The target is a DeoR transcriptional regulator from the Bacillus cereus group.

Target sequence: MVAQFIRIESKFGQWYAKIFNFETNGVQIIRCDKILSIEETSNTNSKNLEELLSYLTNFHRKPDAIDFSVIVNQKGKDIFDKENYPSMRIQKENENYSITGYFNKQEVEFISSYFLNFGETIISIQPVMLKELIYNKVLSIKQHLTSLR

Starting binder: EREVTITEDSEDTLTITADGKTYEFDLSDMDDLSEDEKKHLISVLAQIFILLESEGFKKVKIKIR

Predicted complex (target, then binder):
């Protein structure tokens, strides 16, 4: 991807970089331990610090952000512990775990794919719209696999 | 004019100082990484700090796993 770094942060034992991705024209959060290489490229249409910070401010929780709550079993907690994000938190709730957080509307693809990876560890999902997004991804994958030769 | 100093406080702690700002890295939670992988992560973090302190805020090509 072609990008400019804006900020790095350490949270929950992980290092995160906030970048501006020129291919999506948006802010993205990536884990620093997953970076293989960083190579300089053309500075054509590069952004200055003030612009980058403005994009970062707009990336933070927006007024129309959607809150979510996903209840998972112990296996789901193990998945969360290996990969989670600063907008999320987890708390023990009886015999299970509640993952709570938010996502902005432009992050729908990310959040639905993230929870799809949890699979059968999920006990409940709120809001219903998030459940429907995951369900539609499962249907699309099933149809695609059925059509493969 | 830009000055970056890298100081290892311990095997799992790294301090980077750039233009009067100090950043501390705690790598103790990365015990599942090999020594080579930890050195690579440190190199990545150092490269990012240099980019963040550069005047041009250079565009880069990032490869991720």
């Amino acid at each position: 991807m072609v990008a400019q770094f804006i900020r790095i942060e350490s949270k929950f034992g992980q290092w995160y970089a906030k970048i501006f991705n020129f291919e999506t024209n948006g802010v993205q959060i990536i884990r620093c331990d997953k970076i293989l290489s960083i190579e300089e490229t053309s500075n054509t249409n590069s952004k200055n610090l003030e612009e980058l910070l403005s994009y970062l401010t707009n990336f933070h929780r927006k007024p129309d952000a959607i809150d979510f709550s996903v209840i998972v079993n112990q296996k789901g907690k193990d998945i969360f512990d290996k990969e989670n994000y600063p907008s999320m938190r987890i708390q023990k709730e009886n015999e299970n775990y509640s993952i709570t957080g938010y996502f902005n509307k432009q992050e729908v693809e990310f959040i639905s794919s993230y929870f799809l990876n949890f699979g059968e560890t999920i006990i409940s999902i709120q809001p219903v719209m998030l459940k429907e997004l995951i369900y539609n991804k499962v249907l699309s994958i099933k149809q695609h696999l059925t059509s493969l030769r | 004019e830009r000055e970056v100093t890298i100081t290892e406080d311990s095997e799992d702690t790294l301090t980077i100082t750039a233009d009067g700002k100090t950043y501390e890295f705690d790598l103790s939670d990365m015990d599942d990484l090999s020594e080579d992988e930890k050195k690579h992560l440190i190199s990545v973090l150092a490269q990012i700090f240099i980019l963040l302190e550069s005047e041009g805020f250079k565009k880069v090509k990032i490869k991720i796993r």

All structures and outcomes here are computed predictions, untested by experiment.

## Variant 1

The first edits to the binder are M30R, F49A and L52I. Its loop residue Met30 rests on the target's Gln14 and Trp15. In the binder's helix, Phe49 meets target Ile8, and Leu52 lies against target Phe5, Ile6 and Arg7.

Predicted affinity rises, and this variant becomes the incumbent, the design on which further edits are made. Arg30 hydrogen-bonds to target Gln14 and forms a salt bridge with Asp33, which may outweigh its closeness to the target's positive Arg31. Ala49 only grazes target Ile8, but binder Ile52 and Tyr23 now reach it. No single edit can be given the credit.

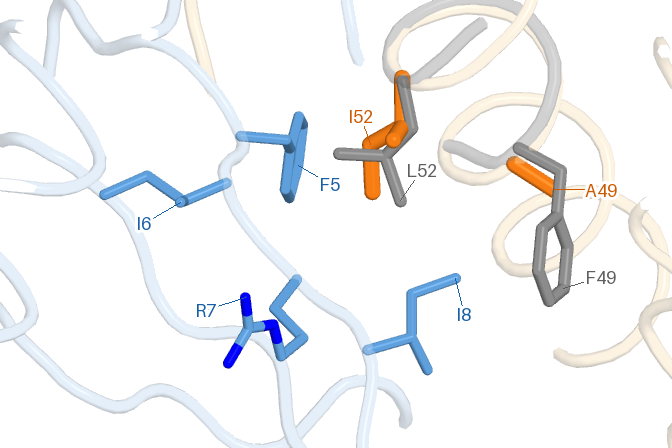
L52I and F49A beside target Phe5, Ile6, Arg7 and Ile8, with old side chains gray, new ones orange and target residues blue. Each close-up shows one of several predicted models, with close polar atoms joined by dashes; some don't hold up in repeat predictions, and the text doesn't count them.

## Variant 2

Next come F25L, Q47F and F57K. Binder Phe25, on a strand, spans target Ile8 and Trp15, while Gln47 brushes target Ile38. Phe57 leans on the target's Leu49 and Leu52.

Predicted binding is reduced, so the incumbent stays. Phe47 settles against target Ile38, but Leu25 loses Ile8, and Lys57 trades both leucines for target Asn48. The lost nonpolar contacts may outweigh the new one.

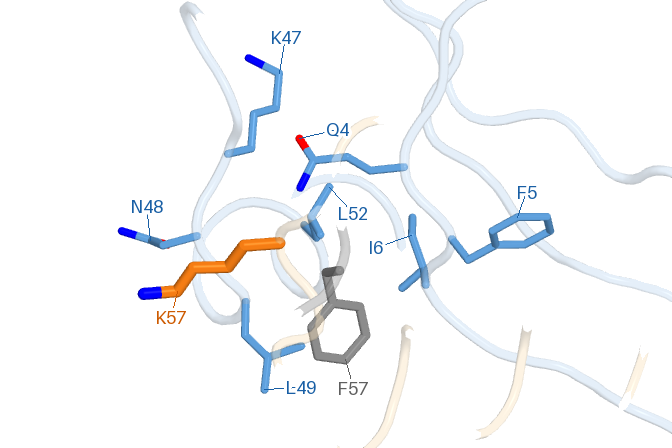
F57K with target Gln4, Asn48, Leu49 and Leu52.

## Variant 3

This variant combines Y23L, E24G and L27E. Binder Tyr23 covers target Ile8, whereas Glu24 and Leu27 only skim target Trp15.

The set is expected to hurt and is dropped. None of the new residues holds a steady target contact, and binder Phe25 also loses Ile8. Leucine may be too short to replace the tyrosine, and flexible glycine may loosen the strand.

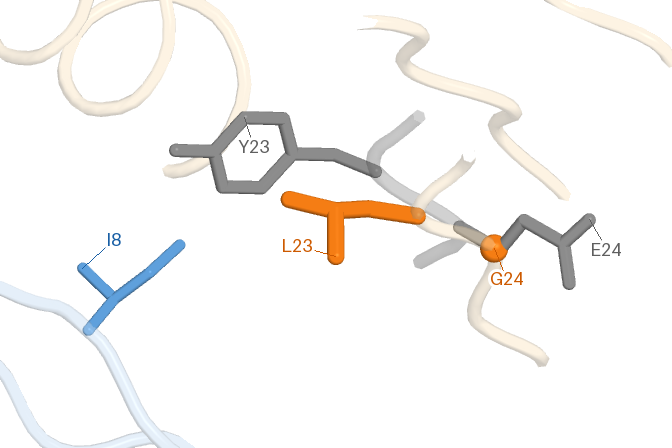
Y23L and E24G near target Ile8.

## Variant 4

L27V shortens a binder loop residue that hardly reaches target Trp15. L51E puts a charge on the helix where leucine touches target Phe5.

Predicted binding is essentially unchanged, and the incumbent stands. Val27 remains marginal. Glu51 keeps target Phe5 and also meets Glu40, so added contact may offset the repulsion between the two acids.

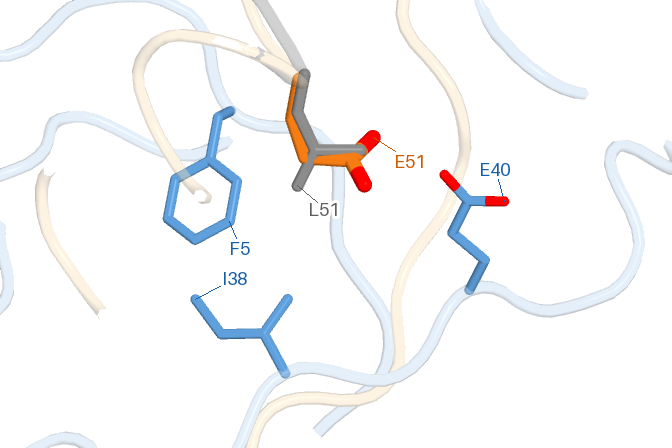
L51E with target Phe5, Ile38 and Glu40.

## Variant 5

The edits are H40V, L51F and K63S. Binder His40 hydrogen-bonds to the backbone of target Ile35 and rests on Leu36. Leu51 touches target Phe5, and Lys63, in the binder's last strand, pairs its backbone with target Leu36 and Ser37.

Predicted affinity falls, and the edits are discarded. Phe51 extends to target Ile38 and Glu40, and Ser63 adds a hydrogen bond to Ser37 while giving up packing on Leu36. Val40, whose side chain cannot hydrogen-bond, has no lasting target contact, a plausible source of the loss.

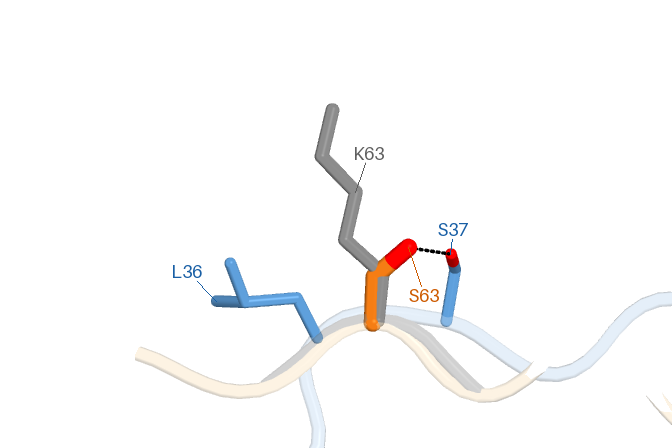
K63S with target Leu36 and Ser37.

## Variant 6

R30L, K61T and I64L are tried together. Binder Arg30 bonds to target Gln14 and Asp33, Lys61 pairs its backbone with target Glu39, and Ile64 sits against target Met1, Ile30 and Lys34.

With predicted binding reduced, the incumbent remains. Thr61 preserves the backbone pairing, and Leu64 exchanges target Lys34 for Ile35. Leu30 can make neither of arginine's polar bonds, which is the likeliest cost.

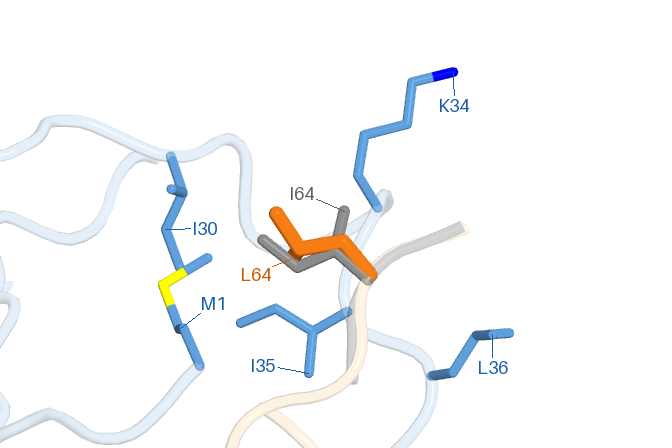
I64L with target Met1, Ile30, Lys34 and Ile35.

## Variant 7

Here the edits are R30E, I52L and K59R. Binder Arg30 bridges to target Asp33, Ile52 lies along target Phe5 to Ile8, and Lys59 nestles among target Gln4, Phe22, Asn43 and Ser46.

The combination is expected to hurt and is not kept. Arg59 adds backbone hydrogen bonds to target Thr41, but Leu52 loses target Arg7 and Ile8. Glu30 places a negative charge beside target Asp33, probably turning attraction into repulsion.

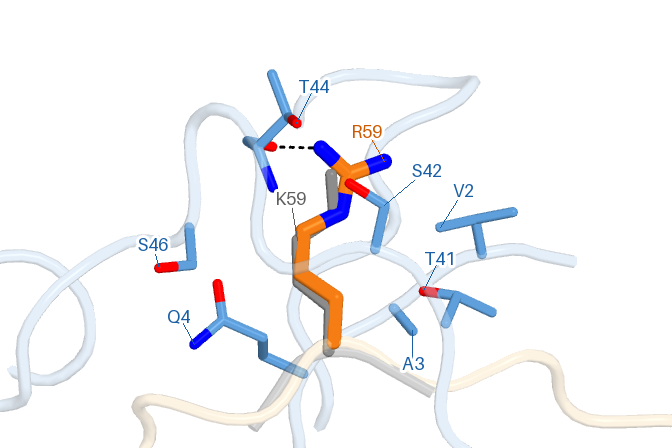
K59R with target Gln4, Thr41, Thr44 and Ser46.

## Variant 8

This variant carries H40Q, L45H and I64V. Binder His40 engages target Ile35 and Leu36, Leu45 fits against target Trp15 and Cys32, and Ile64 meets target Met1, Ile30 and Lys34.

Predicted affinity falls sharply, leaving the incumbent in place. The binder has no reliable modelled position, so new contacts cannot be read. A polar histidine on the nonpolar face of the helix is one suspect, though the other edits may contribute.

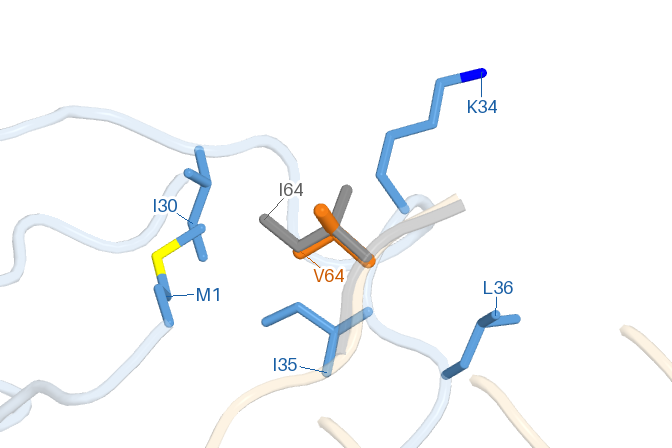
I64V with target Met1, Ile30 and Lys34.

## Variant 9

R30E now accompanies Q47A and F57Y. Binder Arg30 bonds to target Gln14 and Asp33, Gln47 grazes target Ile38, and Phe57 contacts the target's Leu49 and Leu52.

Predicted binding is reduced, and the variant is set aside. Tyr57 adds target Phe5 and Ile6, and Ala47 stays peripheral. Glu30 again faces target Asp33. Its recurrence with different companions strengthens the inference that an acid is unwelcome here.

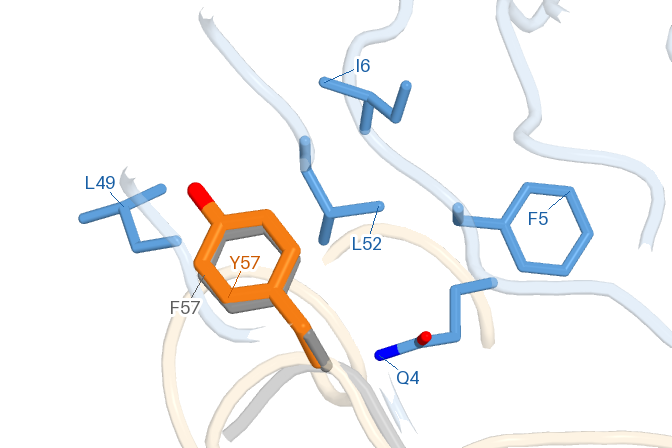
F57Y with target Phe5, Ile6, Leu49 and Leu52.

## Variant 10

K58H, I62Y, I64W and R65W put rings into the binder's final segment. Lys58 touches target Asn43, and Ile62 tucks against target Phe5, Ile19 and Ile35. Ile64 meets target Met1, Ile30 and Lys34, while Arg65 pairs its backbone with Lys34.

The fall in predicted affinity is large, and the edits are rejected. Tyr62 loses target Phe5, Ile19 and a backbone pairing with Met1. Trp65 loses its pairing too, Trp64 retains only Met1, and His58 makes just glancing contacts. The bulky rings probably keep the strand from seating.

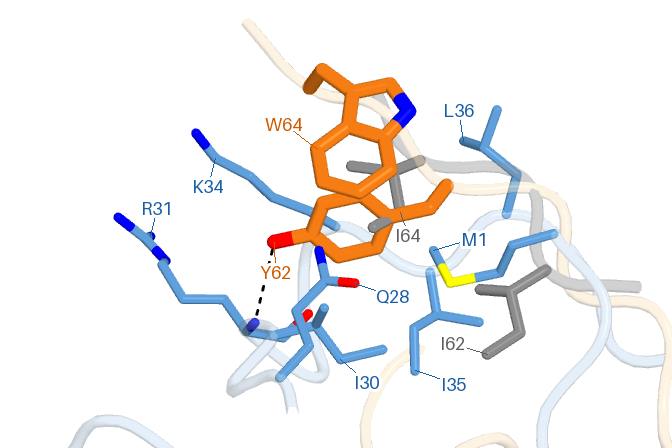
I62Y and I64W near target Met1, Ile30, Lys34 and Ile35, with the old binder laid onto the new pose.

## Variant 11

S54A, E55K, F57G and K58Q alter the end of the binder's helix and the following loop. Ser54 has no steady target contact, and Glu55 sits near the like-charged target Glu40. Phe57 rests on the target's Leu49 and Leu52, and Lys58 on target Asn43.

Predicted binding is improved, giving a new incumbent. Lys55 forms a salt bridge with target Glu40, and Gln58 hydrogen-bonds to target Asn43 and the Thr41 backbone. Ala54 stays clear of the target. Gly57 sheds the ring's contacts but keeps a backbone bond to target Gln4. Better polar matching probably more than repays the lost packing.

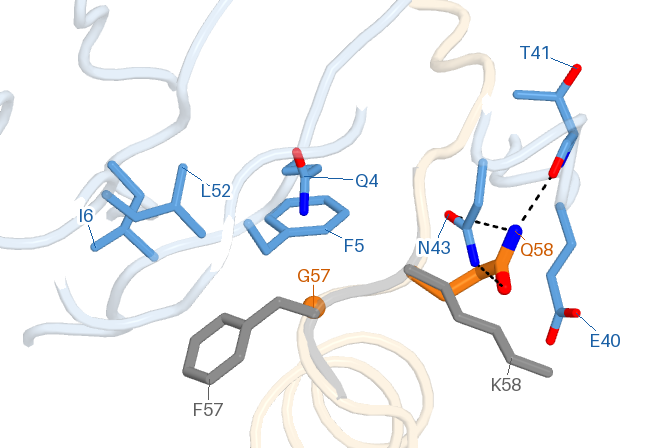
K58Q and F57G with target Gln4, Glu40, Thr41 and Asn43.

## Variant 12

F25L is paired with V60L. Binder Phe25 spans target Ile8 and Trp15. Val60 pairs its backbone with target Ala3 and fits among Phe5, Ile38, Glu39 and Glu40.

Predicted affinity falls steeply, so the incumbent holds. Leu25 again misses target Ile8, and Leu60 loses Glu39. These modest changes do not fully explain so large a drop, though leucine may suit this strand site less well than compact, beta-branched valine.

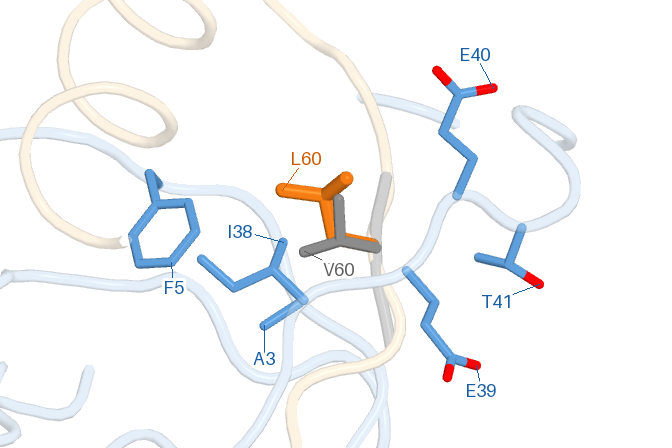
V60L with target Ala3, Phe5, Ile38, Glu39 and Glu40.

## Variant 13

L41F, Q47V and I52V all lie in the binder's helix. Leu41 contacts target Cys32 and Asp33, Gln47 skims target Ile38, and Ile52 rests on target Phe5, Ile6 and Arg7.

The edits are expected to hurt and are not adopted. Phe41 gains target Trp15, Val47 presses on Ile38, and Val52 keeps its partners. However, binder His40 loses its packing on target Leu36, and Val60 on Glu40. The larger ring may shift the helix, but the cause is unclear.

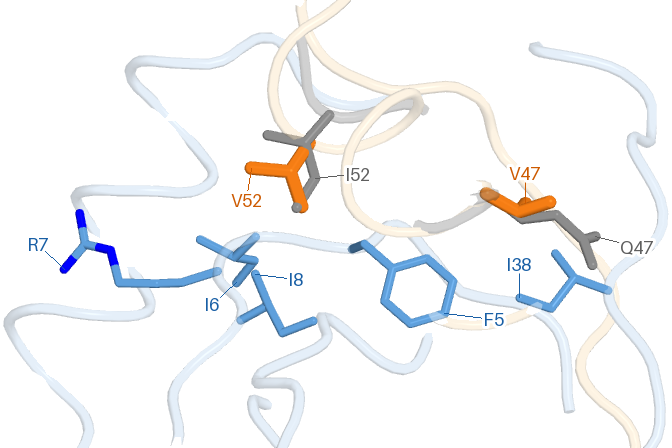
I52V and Q47V with target Phe5, Ile6, Arg7 and Ile38.

## Variant 14

E3N changes a loop near the binder's N-terminus, and I42L its helix. Neither Glu3 nor Ile42 has a steady target contact.

Predicted affinity rises, and both edits pass into the incumbent. The new residues also stay clear of the target, so contacts offer no explanation. Leucine generally favors helices more than isoleucine does, which might steady the binder's fold.

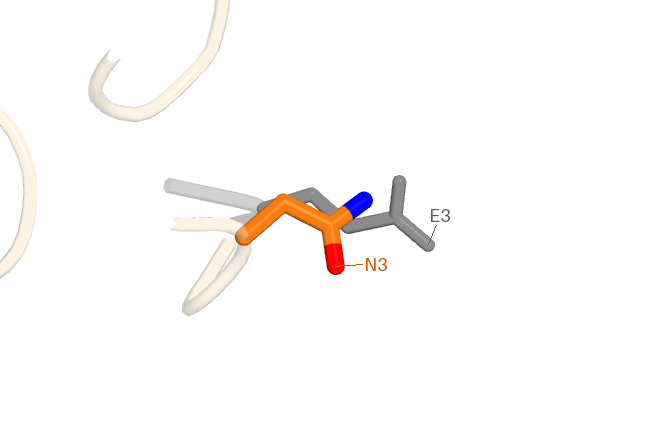
E3N, with no target residue close enough to be drawn.

## Variant 15

The edits are E1G, E24Y and I64E. Binder Glu1 makes no lasting target contact, Glu24 brushes target Trp15, and Ile64 lies on target Met1, Ile30 and Lys34.

Predicted binding is improved, and this variant takes over as incumbent. Gly1 and Tyr24 add no contacts, and Glu64 keeps only target Met1. Elsewhere, binder Gln47 now rests on target Ile38 and hydrogen-bonds to its backbone, and Leu51 reaches target Glu40. The benefit may be indirect, through a better-seated helix.

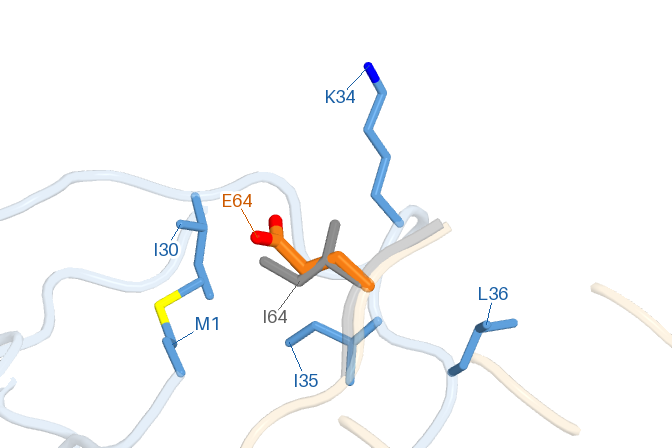
I64E with target Met1, Ile30 and Lys34.

## Variant 16

This variant brings Y23N, L51M and K61L. Binder Tyr23 covers target Ile8, Leu51 touches target Phe5 and Glu40, and Lys61 pairs its backbone with target Glu39.

Predicted affinity falls, and the incumbent is retained. Met51 keeps the same partners and Leu61 adds target Met1, but Asn23 loses Ile8, and binder Gln47 lets go of target Ile38. As in variant 3, a smaller residue at position 23 seems unable to reach the target.

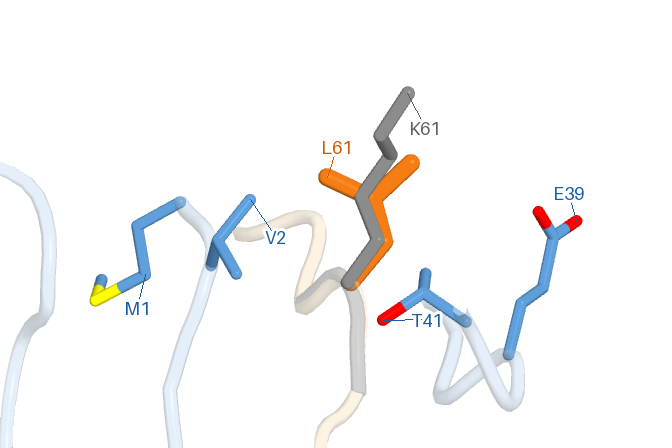
K61L with target Met1 and Glu39.

## Variant 17

V44T, K61R and I62V are conservative in shape or charge. Binder Val44 touches target Ile35, Lys61 pairs with target Glu39, and Ile62 contacts target Met1, Phe5, Ile19, Ile30 and Ile35.

Predicted binding is about the same, so the edits are not carried forward. Thr44 and Arg61 preserve their contacts. Val62 loses target Ile19 and Ile30 but keeps its backbone pairing with Met1, suggesting that this site tolerates shrinking better than added bulk.

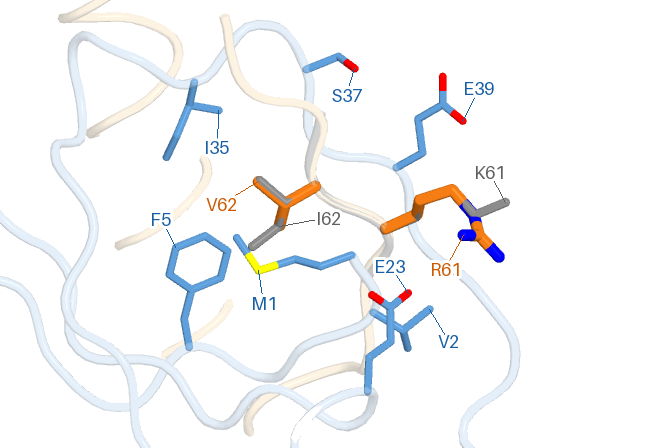
I62V and K61R with target Met1, Phe5, Ile35 and Glu39.

## What the predictions favor

The best design is variant 15, which includes the edits of variants 1, 11 and 14. Its predicted binding is greatly improved over the start, and its interface is modelled with confidence.

Final binder: GRNVTITEDSEDTLTITADGKTYYFDLSDRDDLSEDEKKHLLSVLAQIAILIEAKGGQKVKIKER

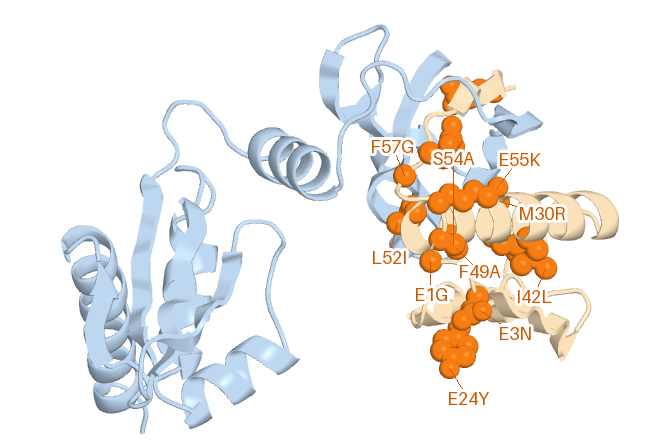
The final complex, with the target pale blue, the binder pale orange and side chains that differ from the start as orange spheres.

Because edits came in groups, preferences at single positions are inferences. The predictions favor a binder strand, residues 60 to 65, whose backbone pairs with target Met1 and Ala3 on one side and the stretch from Lys34 to Glu39 on the other. Compact, beta-branched side chains suit binder positions 60 and 62, while position 64 accepts glutamate.

On the binder's helix, the predictions favor mainly aliphatic residues at 41, 44, 45, 48, 51 and 52, against the target's Phe5, Ile8, Trp15, Cys32, Ile35 and Ile38. Binder His40 and Gln47 add hydrogen bonds to the target backbone, and aromatic rings at binder positions 23 and 25 cover target Ile8.

Around this core, the preferred binder has Arg30 facing target Asp33, Lys55 facing target Glu40, and Gln58 and Lys59 bonding to the target loop from Thr41 to Thr44. The changes to avoid in the binder are an acid at 30, smaller residues at 23 or 25, replacement of His40 or Leu45, leucine at 60, and a run of bulky rings along the last strand.